Interviewer: The target is the alkyl hydroperoxide reductase AhpD from Paenibacillus, and the binder is a nanobody, numbered sequentially along its chain rather than by an antibody scheme.

Target sequence: MKLRLNYRTASLQVFQAMTNLQKASSDSSLDIVLQELIKIRVSQINGCAFCLDMHAKDLMKHGDYGNHIVLLNAWREAPIYTEEQRAALALAEAVTLISEQGVPEDVYAEARKHFDEKEFMELILAINTINSWNRIAISTGMFPGCFS

Starting nanobody: QVQLQESGGGLVQPGGSLRLSCAASGFPVLLYIMGWFRQAPGKEREFVAASMALIGSTNYADSVKGRFTISTDNAKNTVYLQMNSLNSGDTAVYYCAAEDPARRVPTDPAFYDYWGQGTQVTVSS

Computed backbone of the complex, before any changes:
Amino acid sequence: MKLRLNYRTASLQVFQAMTNLQKASSDSSLDIVLQELIKIRVSQINGCAFCLDMHAKDLMKHGDYGNHIVLLNAWREAPIYTEEQRAALALAEAVTLISEQGVPEDVYAEARKHFDEKEFMELILAINTINSWNRIAISTGMFPGCFS
Amino acid sequence: QVQLQESGGGLVQPGGSLRLSCAASGFPVLLYIMGWFRQAPGKEREFVAASMALIGSTNYADSVKGRFTISTDNAKNTVYLQMNSLNSGDTAVYYCAAEDPARRVPTDPAFYDYWGQGTQVTVSS
Repeated sequence: MKLRLNYRTASLQVFQAMTNLQKASSDSSLDIVLQELIKIRVSQINGCAFCLDMHAKDLMKHGDYGNHIVLLNAWREAPIYTEEQRAALALAEAVTLISEQGVPEDVYAEARKHFDEKEFMELILAINTINSWNRIAISTGMFPGCFS
Repeated sequence: QVQLQESGGGLVQPGGSLRLSCAASGFPVLLYIMGWFRQAPGKEREFVAASMALIGSTNYADSVKGRFTISTDNAKNTVYLQMNSLNSGDTAVYYCAAEDPARRVPTDPAFYDYWGQGTQVTVSS
């Protein structure tokens, strides 16, 4: 496979902006396992292999999460996820596919049972940030190992 | 070939100073989070300092704040750790490491992709 465009060197301004966005997202109070689950699920929806490879490996560094990863695309049918995780995953899907139905009230309400106003905005930022990375990765032809 | 090579370690008296260098090849340090970690005998590897030069971001462990300074020279593709006011608790092997900024977990060694071989710092009276 061949990289279409190296975004890191094509525009340092774009790379700097994305790095600052990631810093803001990473300065979150949200649980790190929850953040990786969101990143993986959003990357599954968008079809970003580079991001899937990175974040699946990162989640595995936090413990034996192989089943969480395998079942994630069917999370509604899998009891392994906590209610907090399920609420965040529903929100992540709605925000990623926002042009389809926005964020339905039941999805918002369920998220607000587990996340206060500040944490909810941290979730939105996390979801936006991984979507932004997915868009860059897919648009520029990134694949696992393309920078190695 | 990605390589990180630390240098500048050695023996120093309490209260003294030492400057560690980490020369990188195979990738530009400007585009990565560069970190310093240390490991004393019988202890786990612990975070010391990290920087992302492109955005001017730095992080320091509480135990070294005000005494240690991380910096980069992008033209030489090198990262430095200036260590001042050294004490016996700073004795350790110091490791240079690099992390993809898309992760941005600068304090957790598990998320660093590349590691140097380490350089010994010994603080003794």

How does the starting design sit?

Designer: Its three binding loops lie against a largely helical surface. In CDR1, L31 touches the target's F15. In CDR2, M52, L54, I55 and S57 line the target helix from F15 to K23. CDR3 reaches further: D100 and R103 form salt bridges with the target's R8 and D58, A102 meets its M54 and W133, R104 lies by its Q22, K23 and S26, and F111 rests on its D58 and H62. All the structures and outcomes here are computed predictions, not measurements.

Interviewer: Is complex formation favoured or disfavoured by S57L in CDR2?

Designer: Strongly disfavoured, the prediction says. Serine lies against the target's K23, but with leucine the nanobody has no reliable modelled placement at all. A purely hydrophobic side chain may suit this spot beside a lysine poorly, though there are no contacts to confirm that. The starting design remains the parent sequence, the best so far, on which the next swap is made.

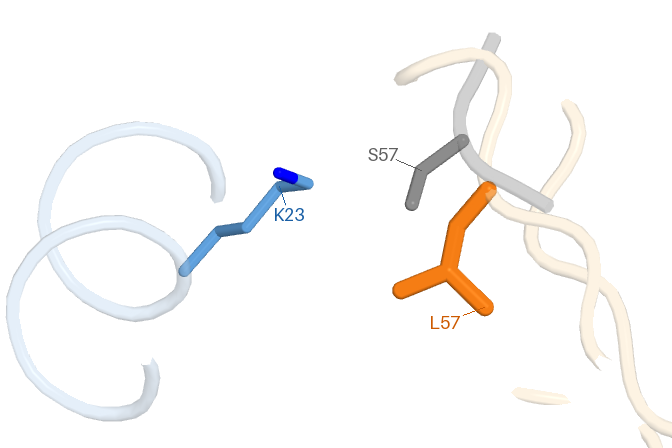
S57L beside the target's K23, with the old side chain in gray, the new one in orange and target residues in blue. Here and below, any dashes link polar atoms that lie close in one sampled model; some don't hold up in repeat predictions, and the text doesn't count them.

Interviewer: After A102M in CDR3, does the binder attach better?

Designer: Yes, it is predicted to attach better. Methionine keeps alanine's contacts with the target's M54 and W133 and also reaches F50. A long, flexible, nonpolar side chain probably fills space among these hydrophobic residues that alanine leaves empty. A102M joins the parent sequence.

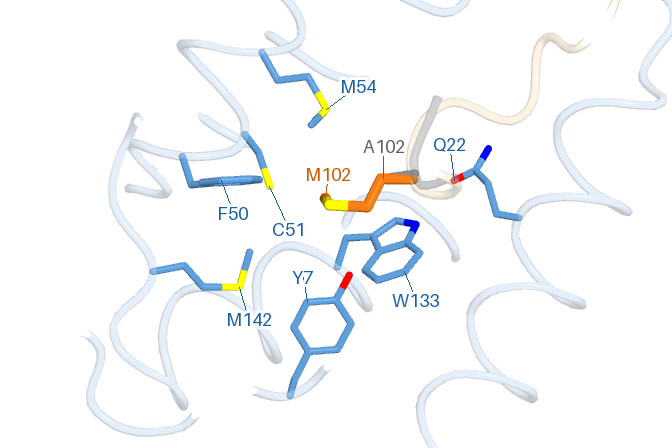
A102M among target residues including F50, M54 and W133.

Interviewer: Would the R103F variant lose grip on the target?

Designer: Yes, its predicted grip loosens. Arginine at this CDR3 position makes a salt bridge to the target's D58 and a backbone hydrogen bond to S26. Phenylalanine gives up both and settles against the target's F50, C51, M54, H55 and W133. Other contacts shift too, and the binder's Y32 loses a hydrogen bond to the target's R8. The added hydrophobic contact apparently cannot repay the lost polar links, so R103 stays.

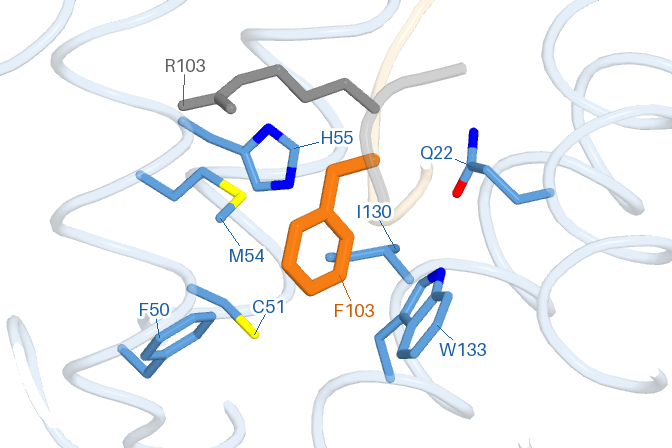
R103F with the target's F50, C51, M54, H55 and W133.

Interviewer: What would you anticipate for binding from M102L?

Designer: A large predicted decline. Leucine touches the same target residues as methionine, F50, M54 and W133, while the neighbouring R103 loses its backbone hydrogen bond to the target's S26. Branched leucine may fit less easily and nudge the loop, but the contacts hardly explain so large a drop. Methionine is kept.

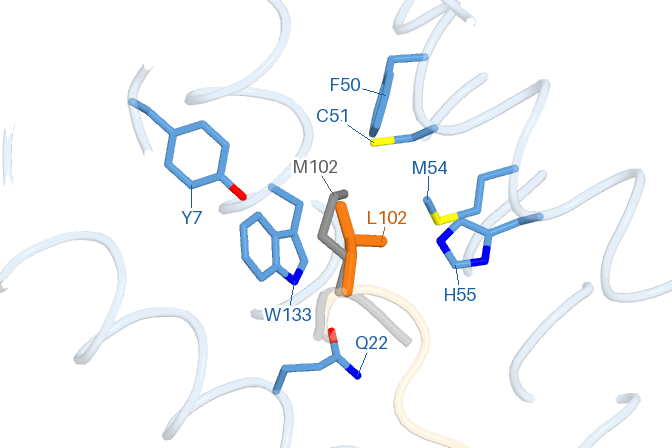
M102L near the target's F50, M54 and W133.

Interviewer: How does L31I/F111W compare with the parent sequence?

Designer: It probably underperforms it. In CDR1, isoleucine keeps the target's F15 and adds R8. In CDR3, tryptophan keeps the target's D58 and H62 but loses I32, which phenylalanine touches in the parent sequence. The binder's L30 and L54 gain contact with the target's L12, yet R103 and R104 both lose their backbone hydrogen bonds to S26. That disturbance of CDR3 could be the cost, but neither swap can be blamed alone. Both are dropped.

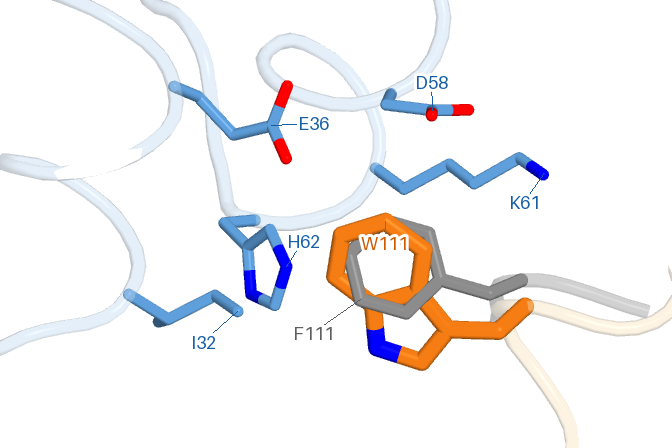
The F111W swap of this pair, with the target's I32, E36, D58, K61 and H62.

Interviewer: Does S57N favour or disfavour complex formation?

Designer: Neither; predicted formation is essentially unaffected. Asparagine rests on the target's K23 just as serine does, so one small polar residue seems to stand in for another. The parent sequence keeps serine.

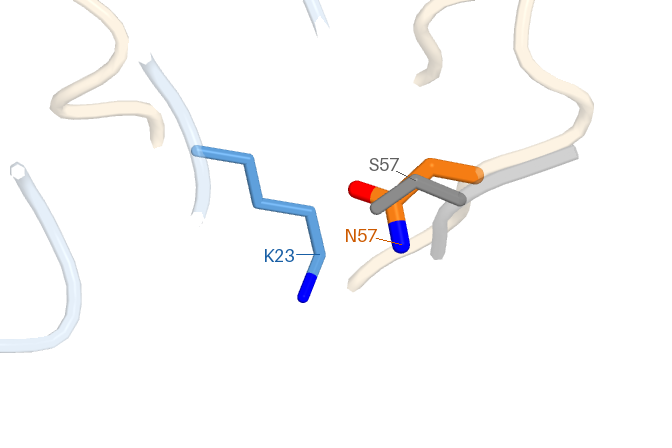
S57N next to the target's K23.

Interviewer: Does the binder attach better with F111N?

Designer: No, it is expected to attach less well. Phenylalanine covers the target's I32, D58 and H62, whereas asparagine only grazes D58 and K61. The binder's R104 also loses its backbone hydrogen bond to the target's S26. The ring likely provides a broad supporting surface that a short polar side chain cannot, and F111 is retained.

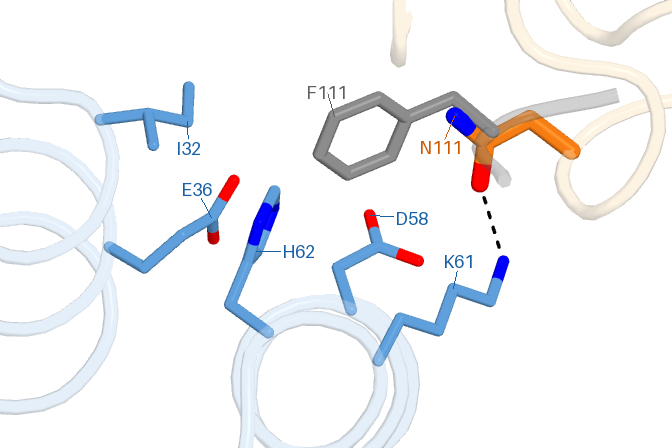
F111N with the target's I32, E36, D58, K61 and H62.

Interviewer: Would R104F loosen the binder's grip?

Designer: No, its predicted grip tightens greatly. Arginine here in CDR3 lies along the target's Q22, K23 and S26, putting a positive charge near a lysine. Phenylalanine keeps Q22, K23 and the backbone hydrogen bond to S26, and adds T19. Elsewhere, the binder's D108 gains a hydrogen bond to the target's H62, and R103 no longer sits close to the like charge of K61. A neutral ring probably suits the carbon-rich parts of these helix side chains better than a charge does. R104F is carried forward alongside A102M.

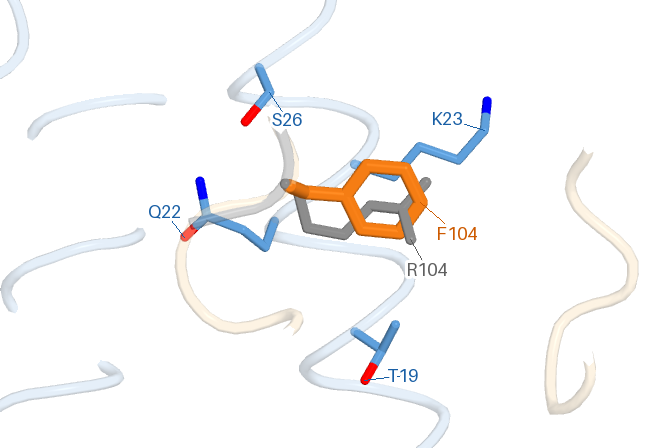
R104F against the target's T19, Q22, K23 and S26.

Interviewer: What outcome would you expect from I55Y/D113Q?

Designer: A decline in predicted binding. In CDR2, tyrosine keeps isoleucine's contacts with the target's Q16, T19 and N20 and adds hydrogen bonds to all three. In CDR3, D113 only brushes the target's K61, and glutamine has no lasting contact. Despite a couple of gains elsewhere, the binder loses the hydrogen bonds from L54 to the target's Q16 and from D108 to H62, plus the contact between S57 and K23. New bonds seem to come at the expense of existing ones, though the two swaps' effects cannot be separated. Neither is kept.

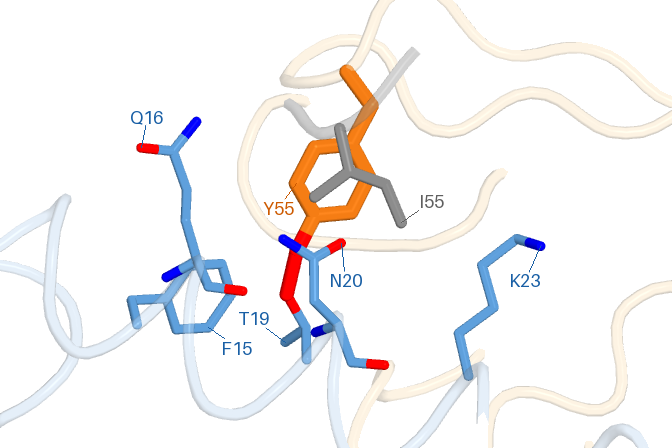
The I55Y swap of this pair, with the target's F15, Q16, T19, N20 and K23.

Interviewer: How does V105R measure up against the parent sequence?

Designer: It probably matches it. This CDR3 valine scarcely reaches the target's S26 and I32. Arginine lies against I32 and hydrogen-bonds to Q35, but also brings its charge near the target's K39. Gain and repulsion may cancel, and valine stays.

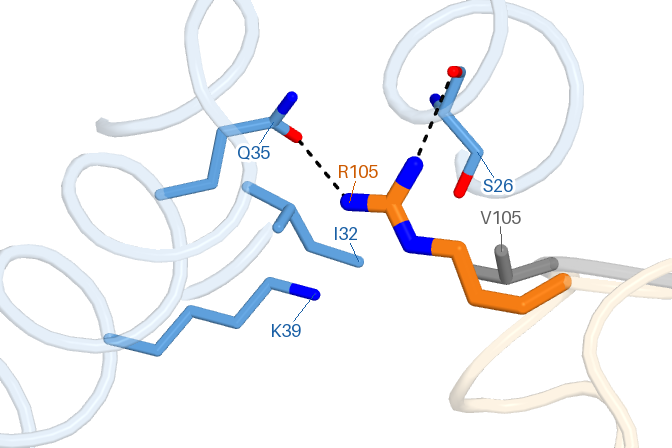
V105R with the target's S26, I32, Q35 and K39.

Interviewer: Is complex formation favoured or disfavoured by L31F/M52S?

Designer: Favoured, according to the prediction. In CDR1, leucine touches only the target's F15, while phenylalanine spans R8, T9 and F15. In CDR2, serine largely gives up methionine's contact with the target's T19, but the binder's L54 and P101 now reach that residue, and L54 also meets L12. The larger ring may cover more helix while the smaller serine lets its neighbours close in. The credit belongs to the pair, and both enter the parent sequence.

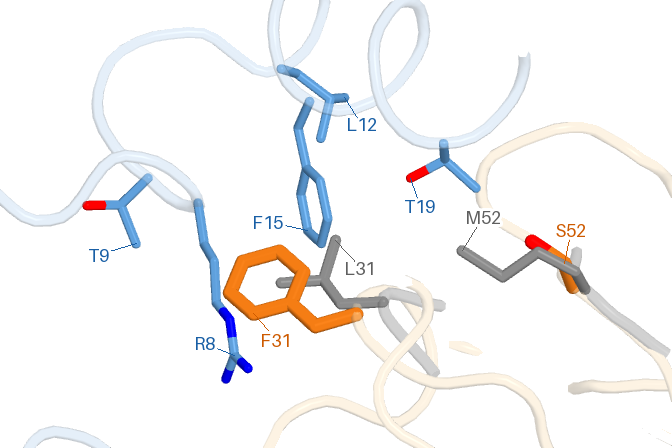
L31F/M52S with the target's R8, T9, L12, F15 and T19.

Interviewer: Does S57T make the binder attach better?

Designer: No, it is predicted to attach about as before. Threonine keeps a hydroxyl and the contact with the target's K23, and its extra methyl finds no new partner. Serine remains.

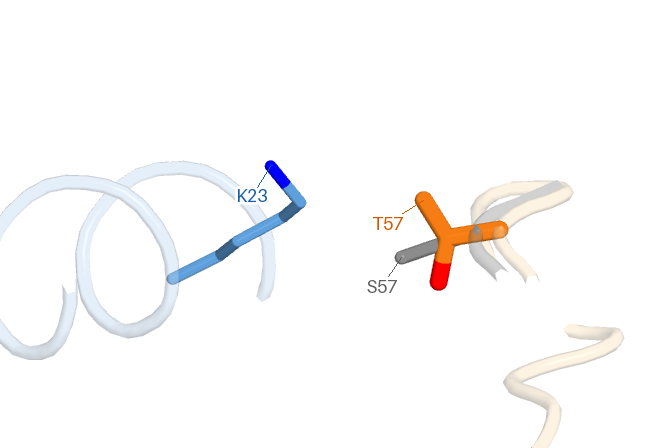
S57T beside the target's K23.

Interviewer: Would S57N, made on the present parent sequence, cost any grip?

Designer: No, the modelled grip stays about the same. Asparagine again takes over serine's contact with the target's K23, so the swaps adopted in between do not seem to alter this position's needs. It is not carried forward.

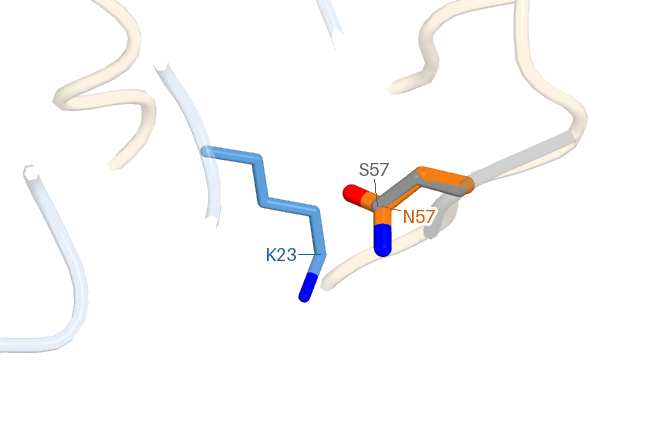
S57N and the target's K23.

Interviewer: What do you anticipate from D100S in CDR3?

Designer: Essentially no change in predicted binding. Aspartate forms a salt bridge with the target's R8 and touches M54; serine loses the bridge and barely reaches M54. Meanwhile the binder's R103 gains a backbone hydrogen bond to the target's Q22. That may compensate, or the bridge may be worth little, as is common when charges are exposed to water. D100 stays.

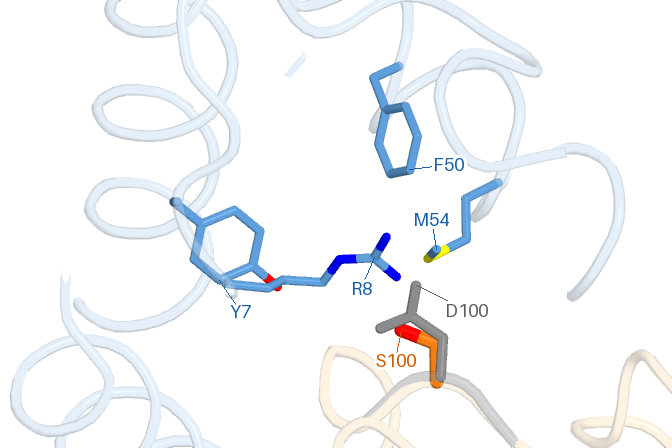
D100S with the target's Y7, R8, F50 and M54.

Interviewer: How does S57R compare with the parent sequence?

Designer: It probably performs about the same. Arginine keeps the contact with the target's K23, and the like charges bring no evident penalty. Since this long side chain is tolerated, size alone is unlikely to explain leucine's result; polarity may matter more. Serine is kept.

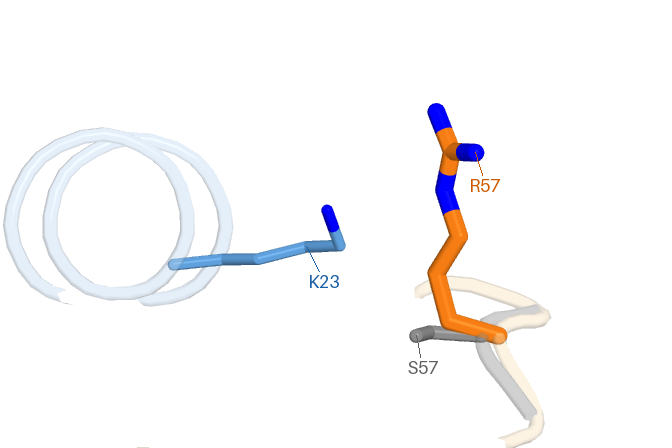
S57R alongside the target's K23.

Interviewer: Does S52R favour or disfavour complex formation?

Designer: It is predicted to disfavour it strongly. Serine just grazes the target's T19, and arginine finds no stable partner. The binder's L54 and P101 both lose T19, and I55 loses Q16, while A110 gains a backbone hydrogen bond to the target's K61. A bulky, charged residue here probably unsettles the way its neighbours lie on the helix. The swap is discarded.

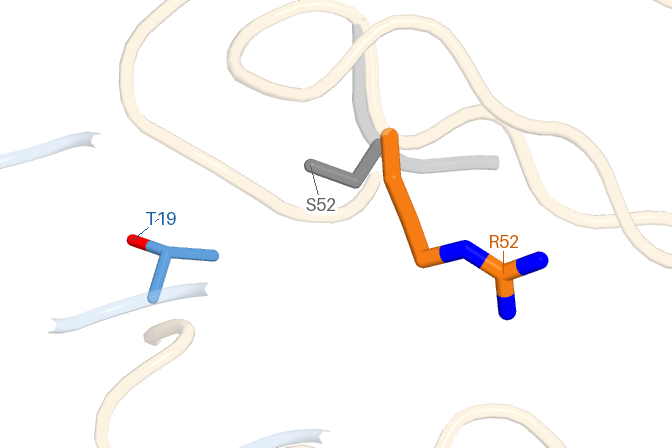
S52R near the target's T19.

Interviewer: Which design comes out best overall?

Designer: The one carrying L31F/M52S/A102M/R104F. Its interface is modelled with confidence, and its predicted binding is far better than the starting design's.

Final nanobody: QVQLQESGGGLVQPGGSLRLSCAASGFPVLFYIMGWFRQAPGKEREFVAASSALIGSTNYADSVKGRFTISTDNAKNTVYLQMNSLNSGDTAVYYCAAEDPMRFVPTDPAFYDYWGQGTQVTVSS

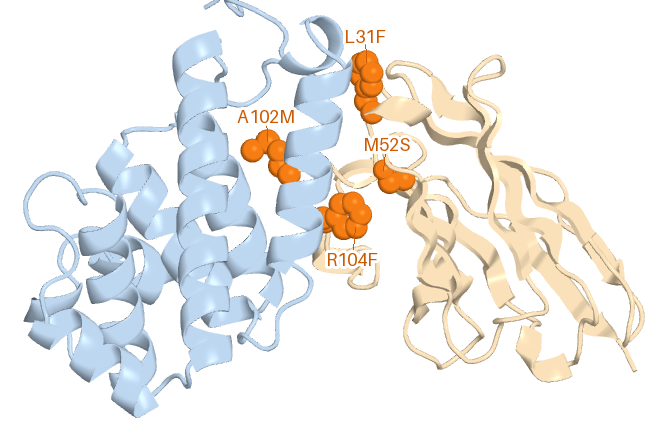
The whole final complex, with the target in pale blue, the binder in pale orange and the side chains that differ from the start as orange spheres.

Interviewer: So what does this target want from a binder?

Designer: The predictions favour well-fitted nonpolar side chains supported by particular polar links. In CDR3, that means flexible methionine at 102 against the target's F50, M54 and W133, and arginine at 103 to pair with D58. Phenylalanine suits 104, along the target's T19 to K23, and 111, over its I32, D58 and H62. The backbone hydrogen bonds from 103 and 104 to the target's S26 look worth protecting, since several poorer variants lose one or both.

In the other loops, the predictions favour phenylalanine at 31 together with small serine at 52, with the binder's L54 and I55 lying on the target helix around Q16 and T19. Position 57 accepts every polar residue tried, and the swaps at 100 and 105 make little difference. The changes to avoid are leucine at 57 or 102, arginine at 52, phenylalanine at 103 and asparagine at 111, along with the pairs L31I/F111W and I55Y/D113Q. Extra contacts at one position are not enough to improve predicted binding when the surrounding loops lose theirs.